# Reshaping a Nanobody Against a HEAT Repeat Protein

Our target is a HEAT repeat domain-containing protein from Dictyoglomus, or possibly just one domain of it.

Here is the target: MRNELVEVFVKYGKSIIPILIERLKEEDLEIKSSTIIALGRIGDKSVVPHIVEVLNNHEELAVVCAGALAKIGDKSALCQTSYNIRIKFYRTSFYARKDKKAS

The site combines the start of the target chain with a neighboring helical surface, where acidic side chains lie among hydrophobic ones. Our binder is a nanobody of 117 residues.

Here is the starting design: DVQLVESGGGVVQPGGSLRLSCVASGYTSSDYFMGWYRQAPGKEREKVAHIVRGGFTRYADSAKGRFTISRDESKNTVYLQMNSLRPEDTAAYYCRAFNLEYAYYYWGQGTLVTVSS

This is the structural model for those sequences.
Amino acid sequence: MRNELVEVFVKYGKSIIPILIERLKEEDLEIKSSTIIALGRIGDKSVVPHIVEVLNNHEELAVVCAGALAKIGDKSALCQTSYNIRIKFYRTSFYARKDKKAS
Amino acid sequence: DVQLVESGGGVVQPGGSLRLSCVASGYTSSDYFMGWYRQAPGKEREKVAHIVRGGFTRYADSAKGRFTISRDESKNTVYLQMNSLRPEDTAAYYCRAFNLEYAYYYWGQGTLVTVSS
């Protein structure tokens, strides 16, 4: 099922951003996810700090946050996101095993 | 396209247990939240539990301590183990999938649970 609310948000564009930032405060993870998807599609760099905050506080949303940040195209936020994701996976040793052995 | 088929509903006495299953098809794994909702006669549909990638689970207050959501990725199946059932748990139970890439969502057709006193 297509999410018609997200399509409406994207149609309004930048003008809906203050409402979407408030919507990010909802506890429901589907509401947070749909909001992040809409913000990514709108593509305004002003929302990047808000998406990064969600990424840092909600590991289960890391993939959707990274996708939205990639669509916005803010390279400094993508680097920070990749670093934070790598830090969180470092304990499983999957991230560092083969590369460190070669050095 | 995702299809969800619930099963495992039935009639049980208070204090009994049931295990609901939701088999997902037409999708290759991982990018979905999966959850259970229920709707009692004359009431609005309410969330019971959900499970996300990485095994994170959340429960409604009415379900905590009695119900357990779990997933078998090899069978593309989500379960709801319902213990210590009460008459107020009587409802149609629905599986829901939420796609994290596009915010698409899907409902199953439901399975009936009746807890008779």

We number each chain sequentially, without an antibody scheme. At the outset, the binder's Lys47, Arg58 and Arg96 form salt bridges with the target's Asp28, Glu60 and Glu30, respectively. Its third binding loop, CDR3, also runs along target Met1, Arg2 and Asn3.

Every structure here is modeled, and every verdict on binding is a prediction rather than a measurement. Each round modifies the current lead, the best design so far, and is judged against it.

## Round 1

Changing arginine 96 to glycine makes predicted binding far weaker. In the current lead, this CDR3 arginine rests against target Glu30 and pairs with its charge. Glycine can do neither, and the variant has no reliable pose, which suggests that the pairing anchors the loop.

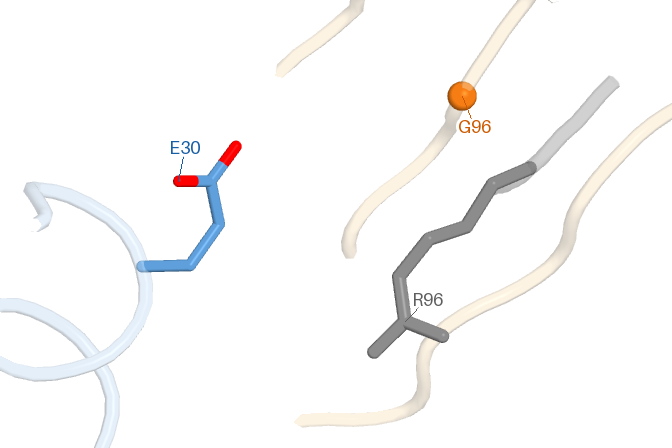
Arginine 96 to glycine beside target Glu30, with the old side chain gray, the new one orange and the target blue. Dashes in these pictures mark polar contacts in a single prediction; the text goes by what most predictions agree on, which may be fewer bonds.

## Round 2

With threonine 28 to serine introduced, the predicted affinity falls. This CDR1 threonine has no lasting contact with the target, and the variant cannot be placed with confidence. The contacts do not explain the loss.

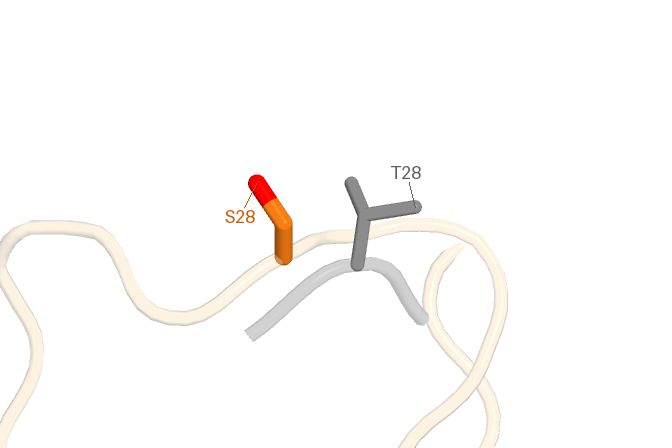
Threonine 28 to serine, with no target residue near enough to draw.

## Round 3

If we introduce phenylalanine 98 to leucine and tyrosine 106 to valine, the computed verdict is severe impairment. Both sit in CDR3, where Phe98 lies against target Glu30 and Ser33 and Tyr106 only grazes target Met1. Without the two rings, no convincing pose emerges, and either loss could be responsible.

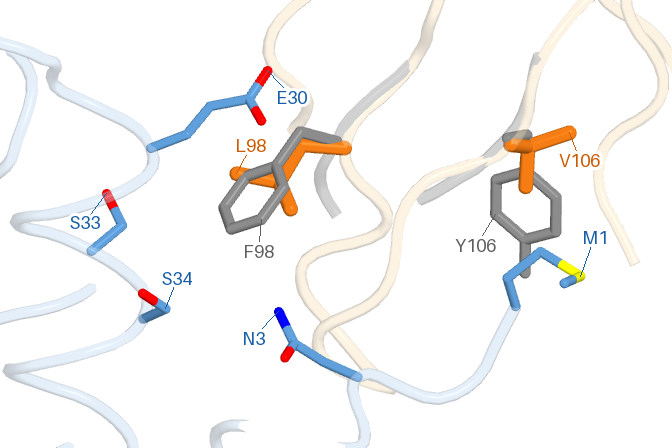
Phenylalanine 98 to leucine and tyrosine 106 to valine, laid onto the earlier pose near target Met1, Glu30 and Ser33.

## Round 4

Introduced alone, tyrosine 106 to aspartate greatly impairs predicted binding. The pose becomes uncertain, which is hard to blame on losing a faint touch with target Met1. Perhaps the ring supports the shape of CDR3 itself.

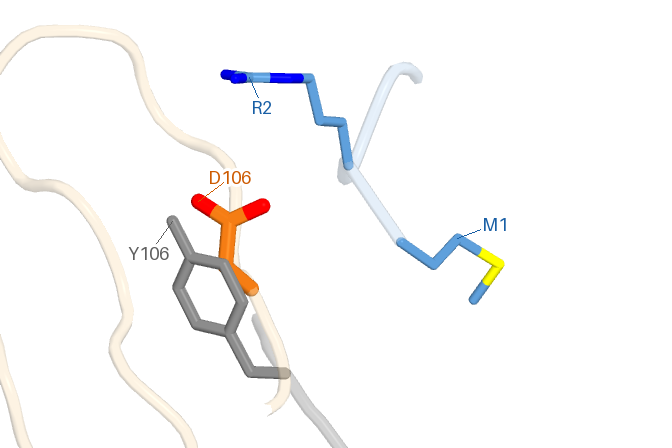
Tyrosine 106 to aspartate near target Met1 and Arg2.

## Round 5

With valine 52 to leucine, the binder is predicted to hold the target about as firmly. Either side chain in this CDR2 position leans on target Glu60. Binder Phe56 picks up target Glu59 and binder Phe98 picks up target Ser34, without evident benefit, so we keep the starting design.

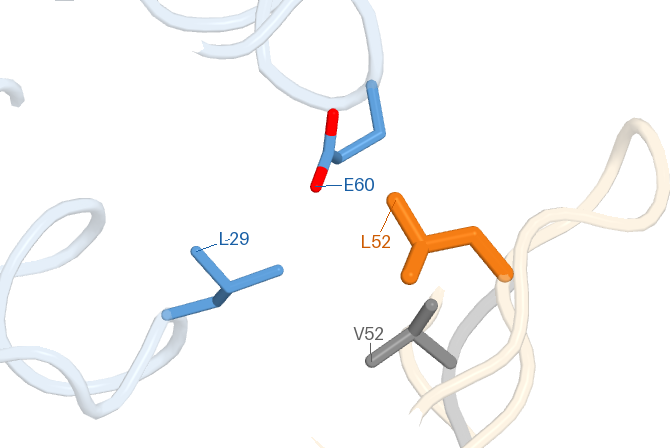
Valine 52 to leucine near target Leu29 and Glu60.

## Round 6

If the binder undergoes serine 29 to valine and tyrosine 102 to threonine, its complex is expected to form more readily. Position 29, in CDR1, has no stable target contact before or after, and position 102, in CDR3, still just brushes target Ile37.

The pose shifts, so the benefit may be indirect, and we cannot assign it to either substitution. Both enter the current lead, in which binder Arg58 now pairs with target Glu27.

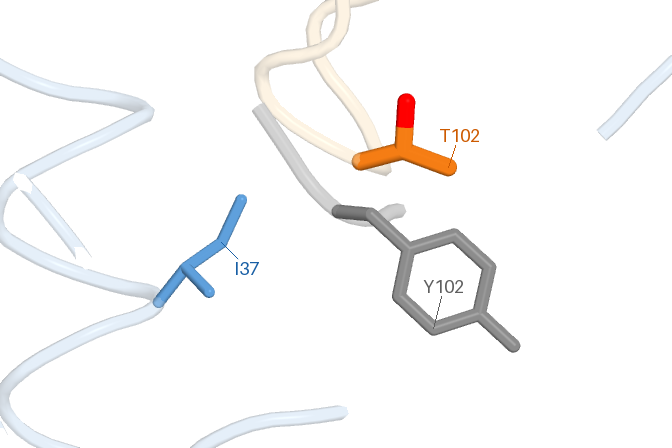
Tyrosine 102 to threonine beside target Ile37.

## Round 7

Changing arginine 58 to lysine and tyrosine 104 to histidine makes little difference to predicted binding. In CDR2, lysine preserves the positive charge and the salt bridge to target Glu27. In CDR3, histidine stays against target Met1 but gives up Arg2, hinting that this second contact is dispensable. The current lead stands.

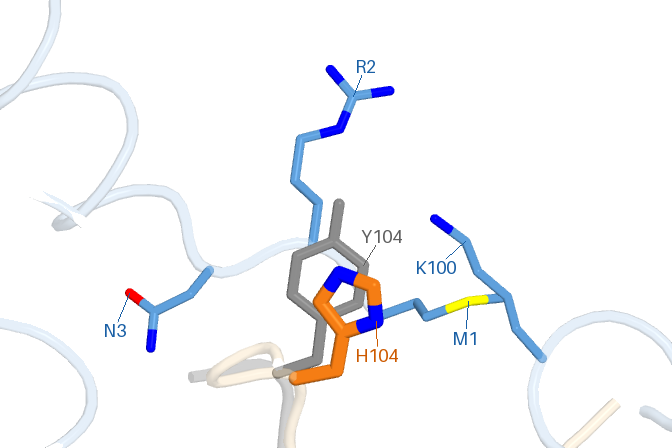
Tyrosine 104 to histidine near target Met1 and Arg2, with the old binder laid onto the new pose.

## Round 8

With phenylalanine 98 to methionine and tyrosine 106 to aspartate introduced, the predicted affinity falls sharply. We remove the ring that meets target Glu30 and Ser33 and the one skimming Met1, and no dependable pose remains. The aspartate was already damaging alone, so we learn little about methionine.

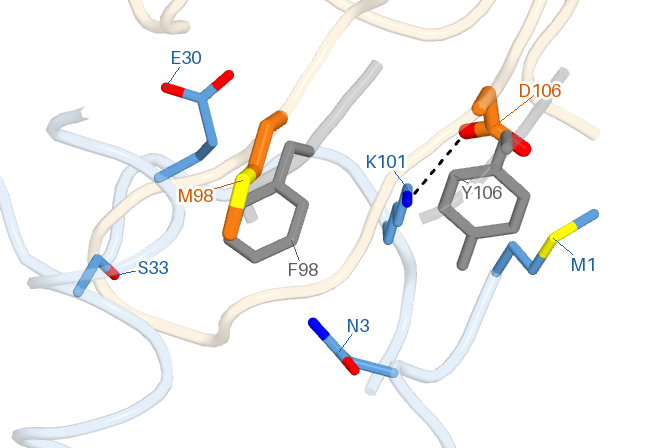
Phenylalanine 98 to methionine and tyrosine 106 to aspartate near target Met1, Glu30 and Ser33.

## Round 9

If we introduce phenylalanine 33 to valine and glycine 54 to serine, the computed verdict is improvement. In CDR1, the smaller valine gives up packing against target Leu29 and Glu30. In CDR2, where glycine hardly reached target Glu60, serine hydrogen-bonds to it through both backbone and side chain.

A hydroxyl suits a carboxylate, so these bonds plausibly outweigh the lost packing, although neither substitution is tested alone. Both join the current lead.

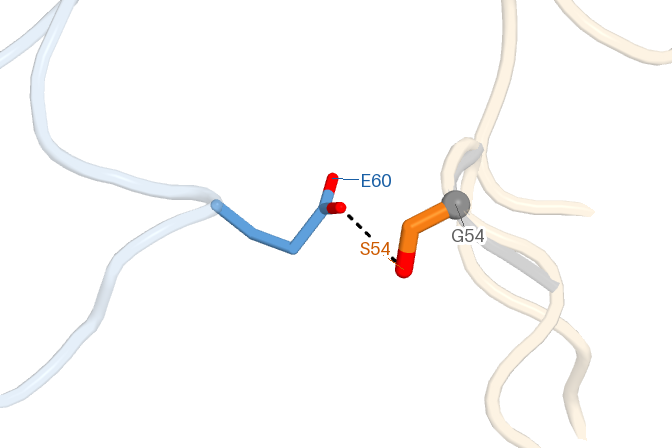
Glycine 54 to serine beside target Glu60, with the old binder laid onto the new pose.

## Round 10

Introduced together, threonine 102 to tyrosine and alanine 103 to valine greatly impair predicted binding. Thr102 only skirts target Ile37, while Ala103 nestles against target Asn3 and Ser34; the variant has no trustworthy pose. Since the starting design accommodates Tyr102, crowding by the branched valine is a reasonable but unproven explanation.

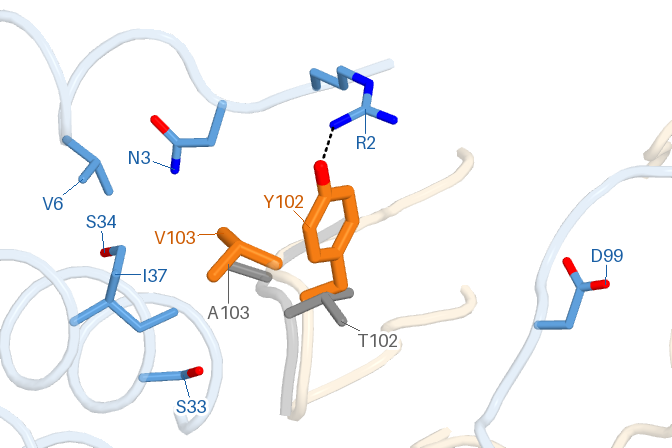
Threonine 102 to tyrosine and alanine 103 to valine near target Asn3, Ser34 and Ile37.

## Round 11

With tyrosine 104 to aspartate, the binder is predicted to hold the target more firmly. Tyrosine lies against target Met1 and Arg2, whereas aspartate keeps only Met1. A negative charge may suit this positively charged end of the target, which would fit the lack of gain in the histidine variant, but no new salt bridge appears. We carry Asp104 forward.

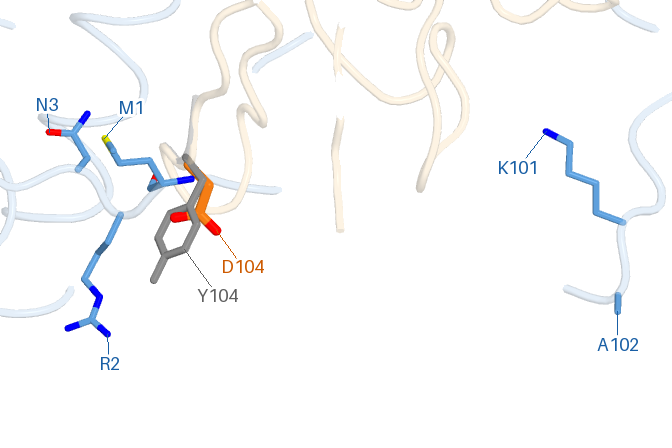
Tyrosine 104 to aspartate near target Met1, Arg2 and Lys101.

## Round 12

If the binder undergoes threonine 28 to serine and tyrosine 105 to proline, its complex is expected to form less readily. Position 28 still makes no regular contact. Tyr105, in CDR3, shares a backbone hydrogen bond with target Met1 and packs against Met1 and Asn3, while proline merely grazes Arg2.

The pose shifts: binder Phe98 leaves target Ser33 and binder Ala103 stops packing against Asn3, though binder Leu100 gains Glu30. Either substitution could contribute.

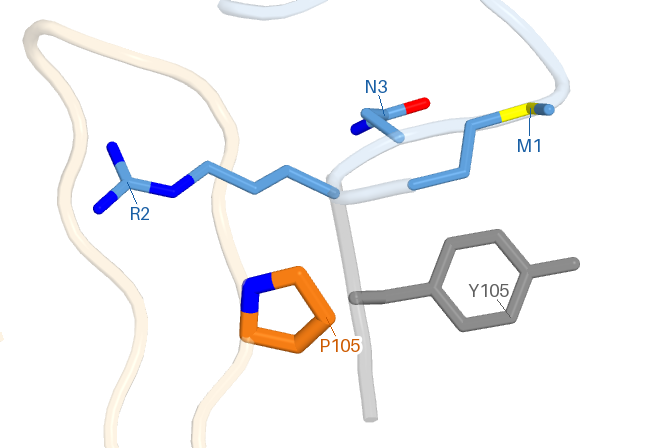
Tyrosine 105 to proline near target Met1, Arg2 and Asn3.

## Round 13

Changing glutamate 101 to aspartate makes predicted binding weaker. This CDR3 residue keeps its contact with target Val63 and even gains a salt bridge to target Lys98. But the pose moves, bringing binder Leu100 against target Glu30. The shorter side chain may win its new bridge at the expense of the overall fit.

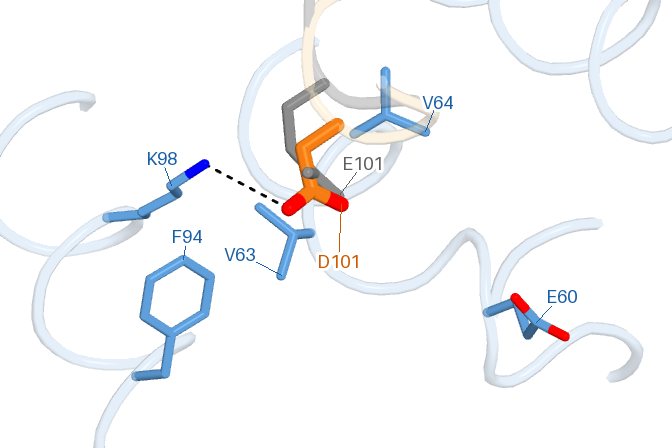
Glutamate 101 to aspartate near target Val63 and Lys98.

## Round 14

With tyrosine 105 to proline introduced alone, the predicted affinity falls. Proline lacks an amide hydrogen and constrains the backbone. The hydrogen bond to target Met1 disappears, packing against Met1 and Asn3 dwindles, and binder Phe98 again leaves target Ser33. So this substitution is harmful even without the change at position 28.

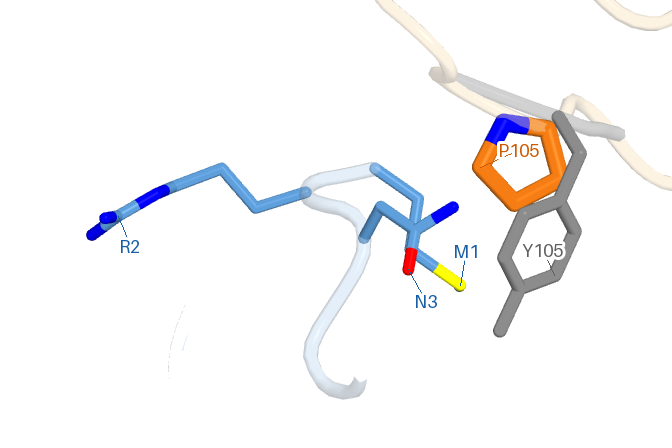
Tyrosine 105 to proline beside target Met1, Arg2 and Asn3.

## Round 15

If we introduce phenylalanine 98 to tyrosine and aspartate 104 to tyrosine, the computed verdict is severe impairment. Tyr98 hydrogen-bonds to the backbone of target Glu30 but loses Ser33, and Tyr104 regains target Arg2. In the shifted pose, binder Ala103 no longer packs against target Asn3 and Ser34.

Undoing round 11 probably explains part of the loss, and the extra hydroxyl at position 98 may add to it by displacing the loop.

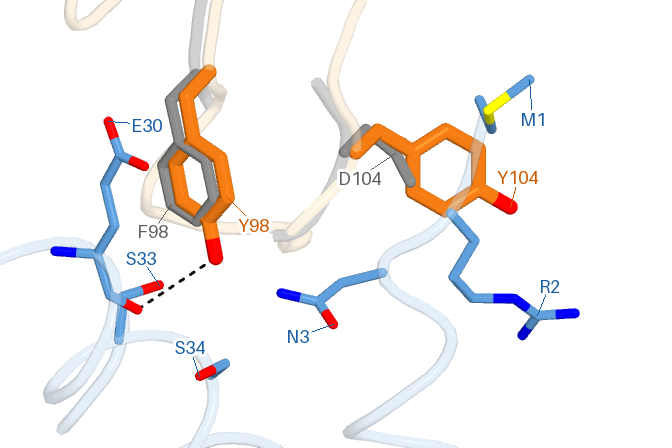
Phenylalanine 98 to tyrosine and aspartate 104 to tyrosine near target Met1, Arg2, Glu30 and Ser33.

## Round 16

Introduced together, glutamate 101 to methionine and tyrosine 105 to glutamine greatly impair predicted binding. Methionine still meets target Val63, though without a charge. Glutamine retains the backbone bond to target Met1 but loses the ring's packing. Elsewhere, binder Arg53 loses its bond to the backbone of target Glu60, and binder Phe98 leaves Ser33. The charge, the ring or both may matter.

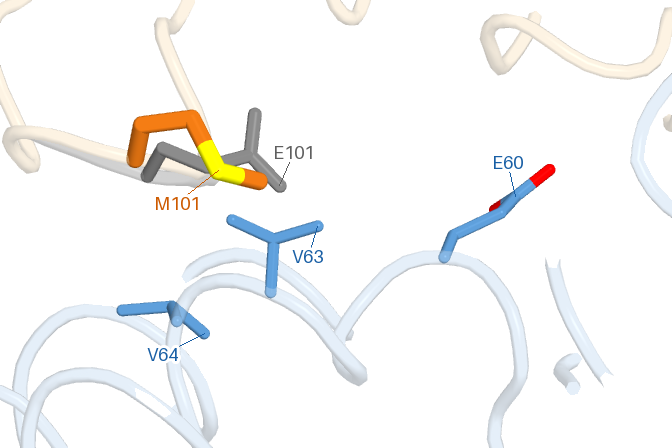
Glutamate 101 to methionine near target Glu60, Val63 and Val64.

## Round 17

With arginine 53 to lysine and leucine 100 to isoleucine, the binder is predicted to hold the target less firmly. In CDR3, isoleucine preserves the packing against target Leu29, Glu60 and Leu61 and the backbone bond to Ser33. In CDR2, lysine loses arginine's salt bridge and hydrogen bond to target Glu60.

Binder Ser54 also releases Glu60, and binder Arg58 releases target Glu27. This points toward lysine, which lacks arginine's broad array of hydrogen-bond donors, although the pair is not separated.

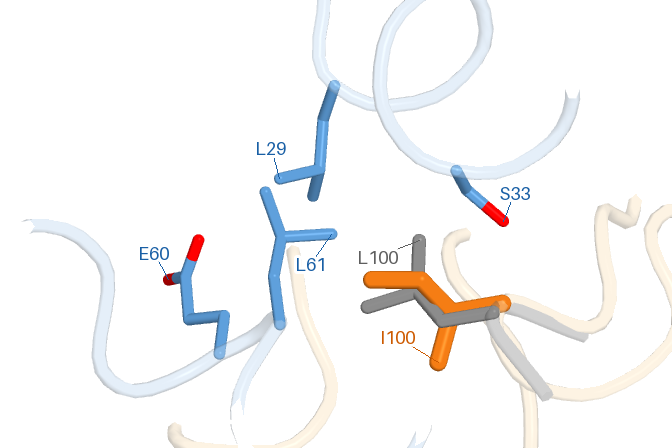
Leucine 100 to isoleucine near target Leu29, Ser33, Glu60 and Leu61.

## What this target wants

The best design is the current lead from round 11, carrying Val29, Val33, Ser54, Thr102 and Asp104. Its predicted binding is far better than that of the starting design, and its modeled interface is moderately confident.

Here is its sequence: DVQLVESGGGVVQPGGSLRLSCVASGYTVSDYVMGWYRQAPGKEREKVAHIVRSGFTRYADSAKGRFTISRDESKNTVYLQMNSLRPEDTAAYYCRAFNLETADYYWGQGTLVTVSS

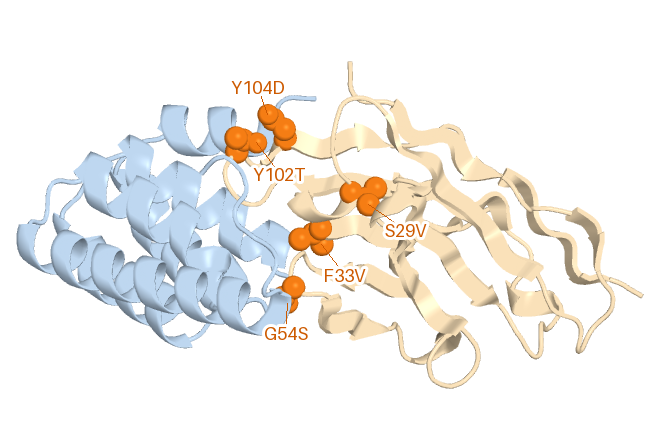
The whole final complex, with the target pale blue, the binder pale orange and side chains that differ from the start as orange spheres.

The predictions favor meeting the target's acidic residues with positive charges and hydrogen-bond donors. Binder Arg96 pairs with Glu30, Lys47 with Asp28 and Arg58 with Glu27, while Arg53 and Ser54 share Glu60. Lysine appears acceptable at binder position 58, as does leucine at 52.

In CDR3, they favor phenylalanine at 98, an aliphatic side chain at 100 against target Leu29 and Leu61, and glutamate at 101. Along the start of the target chain, they favor a small residue at 103, aspartate at 104 and tyrosines at 105 and 106.

They argue against stripping away Arg96, shortening Glu101, or placing serine at 28, proline at 105 or aspartate at 106. And they remind us to judge a new hydrogen bond or salt bridge by what happens to the rest of the interface.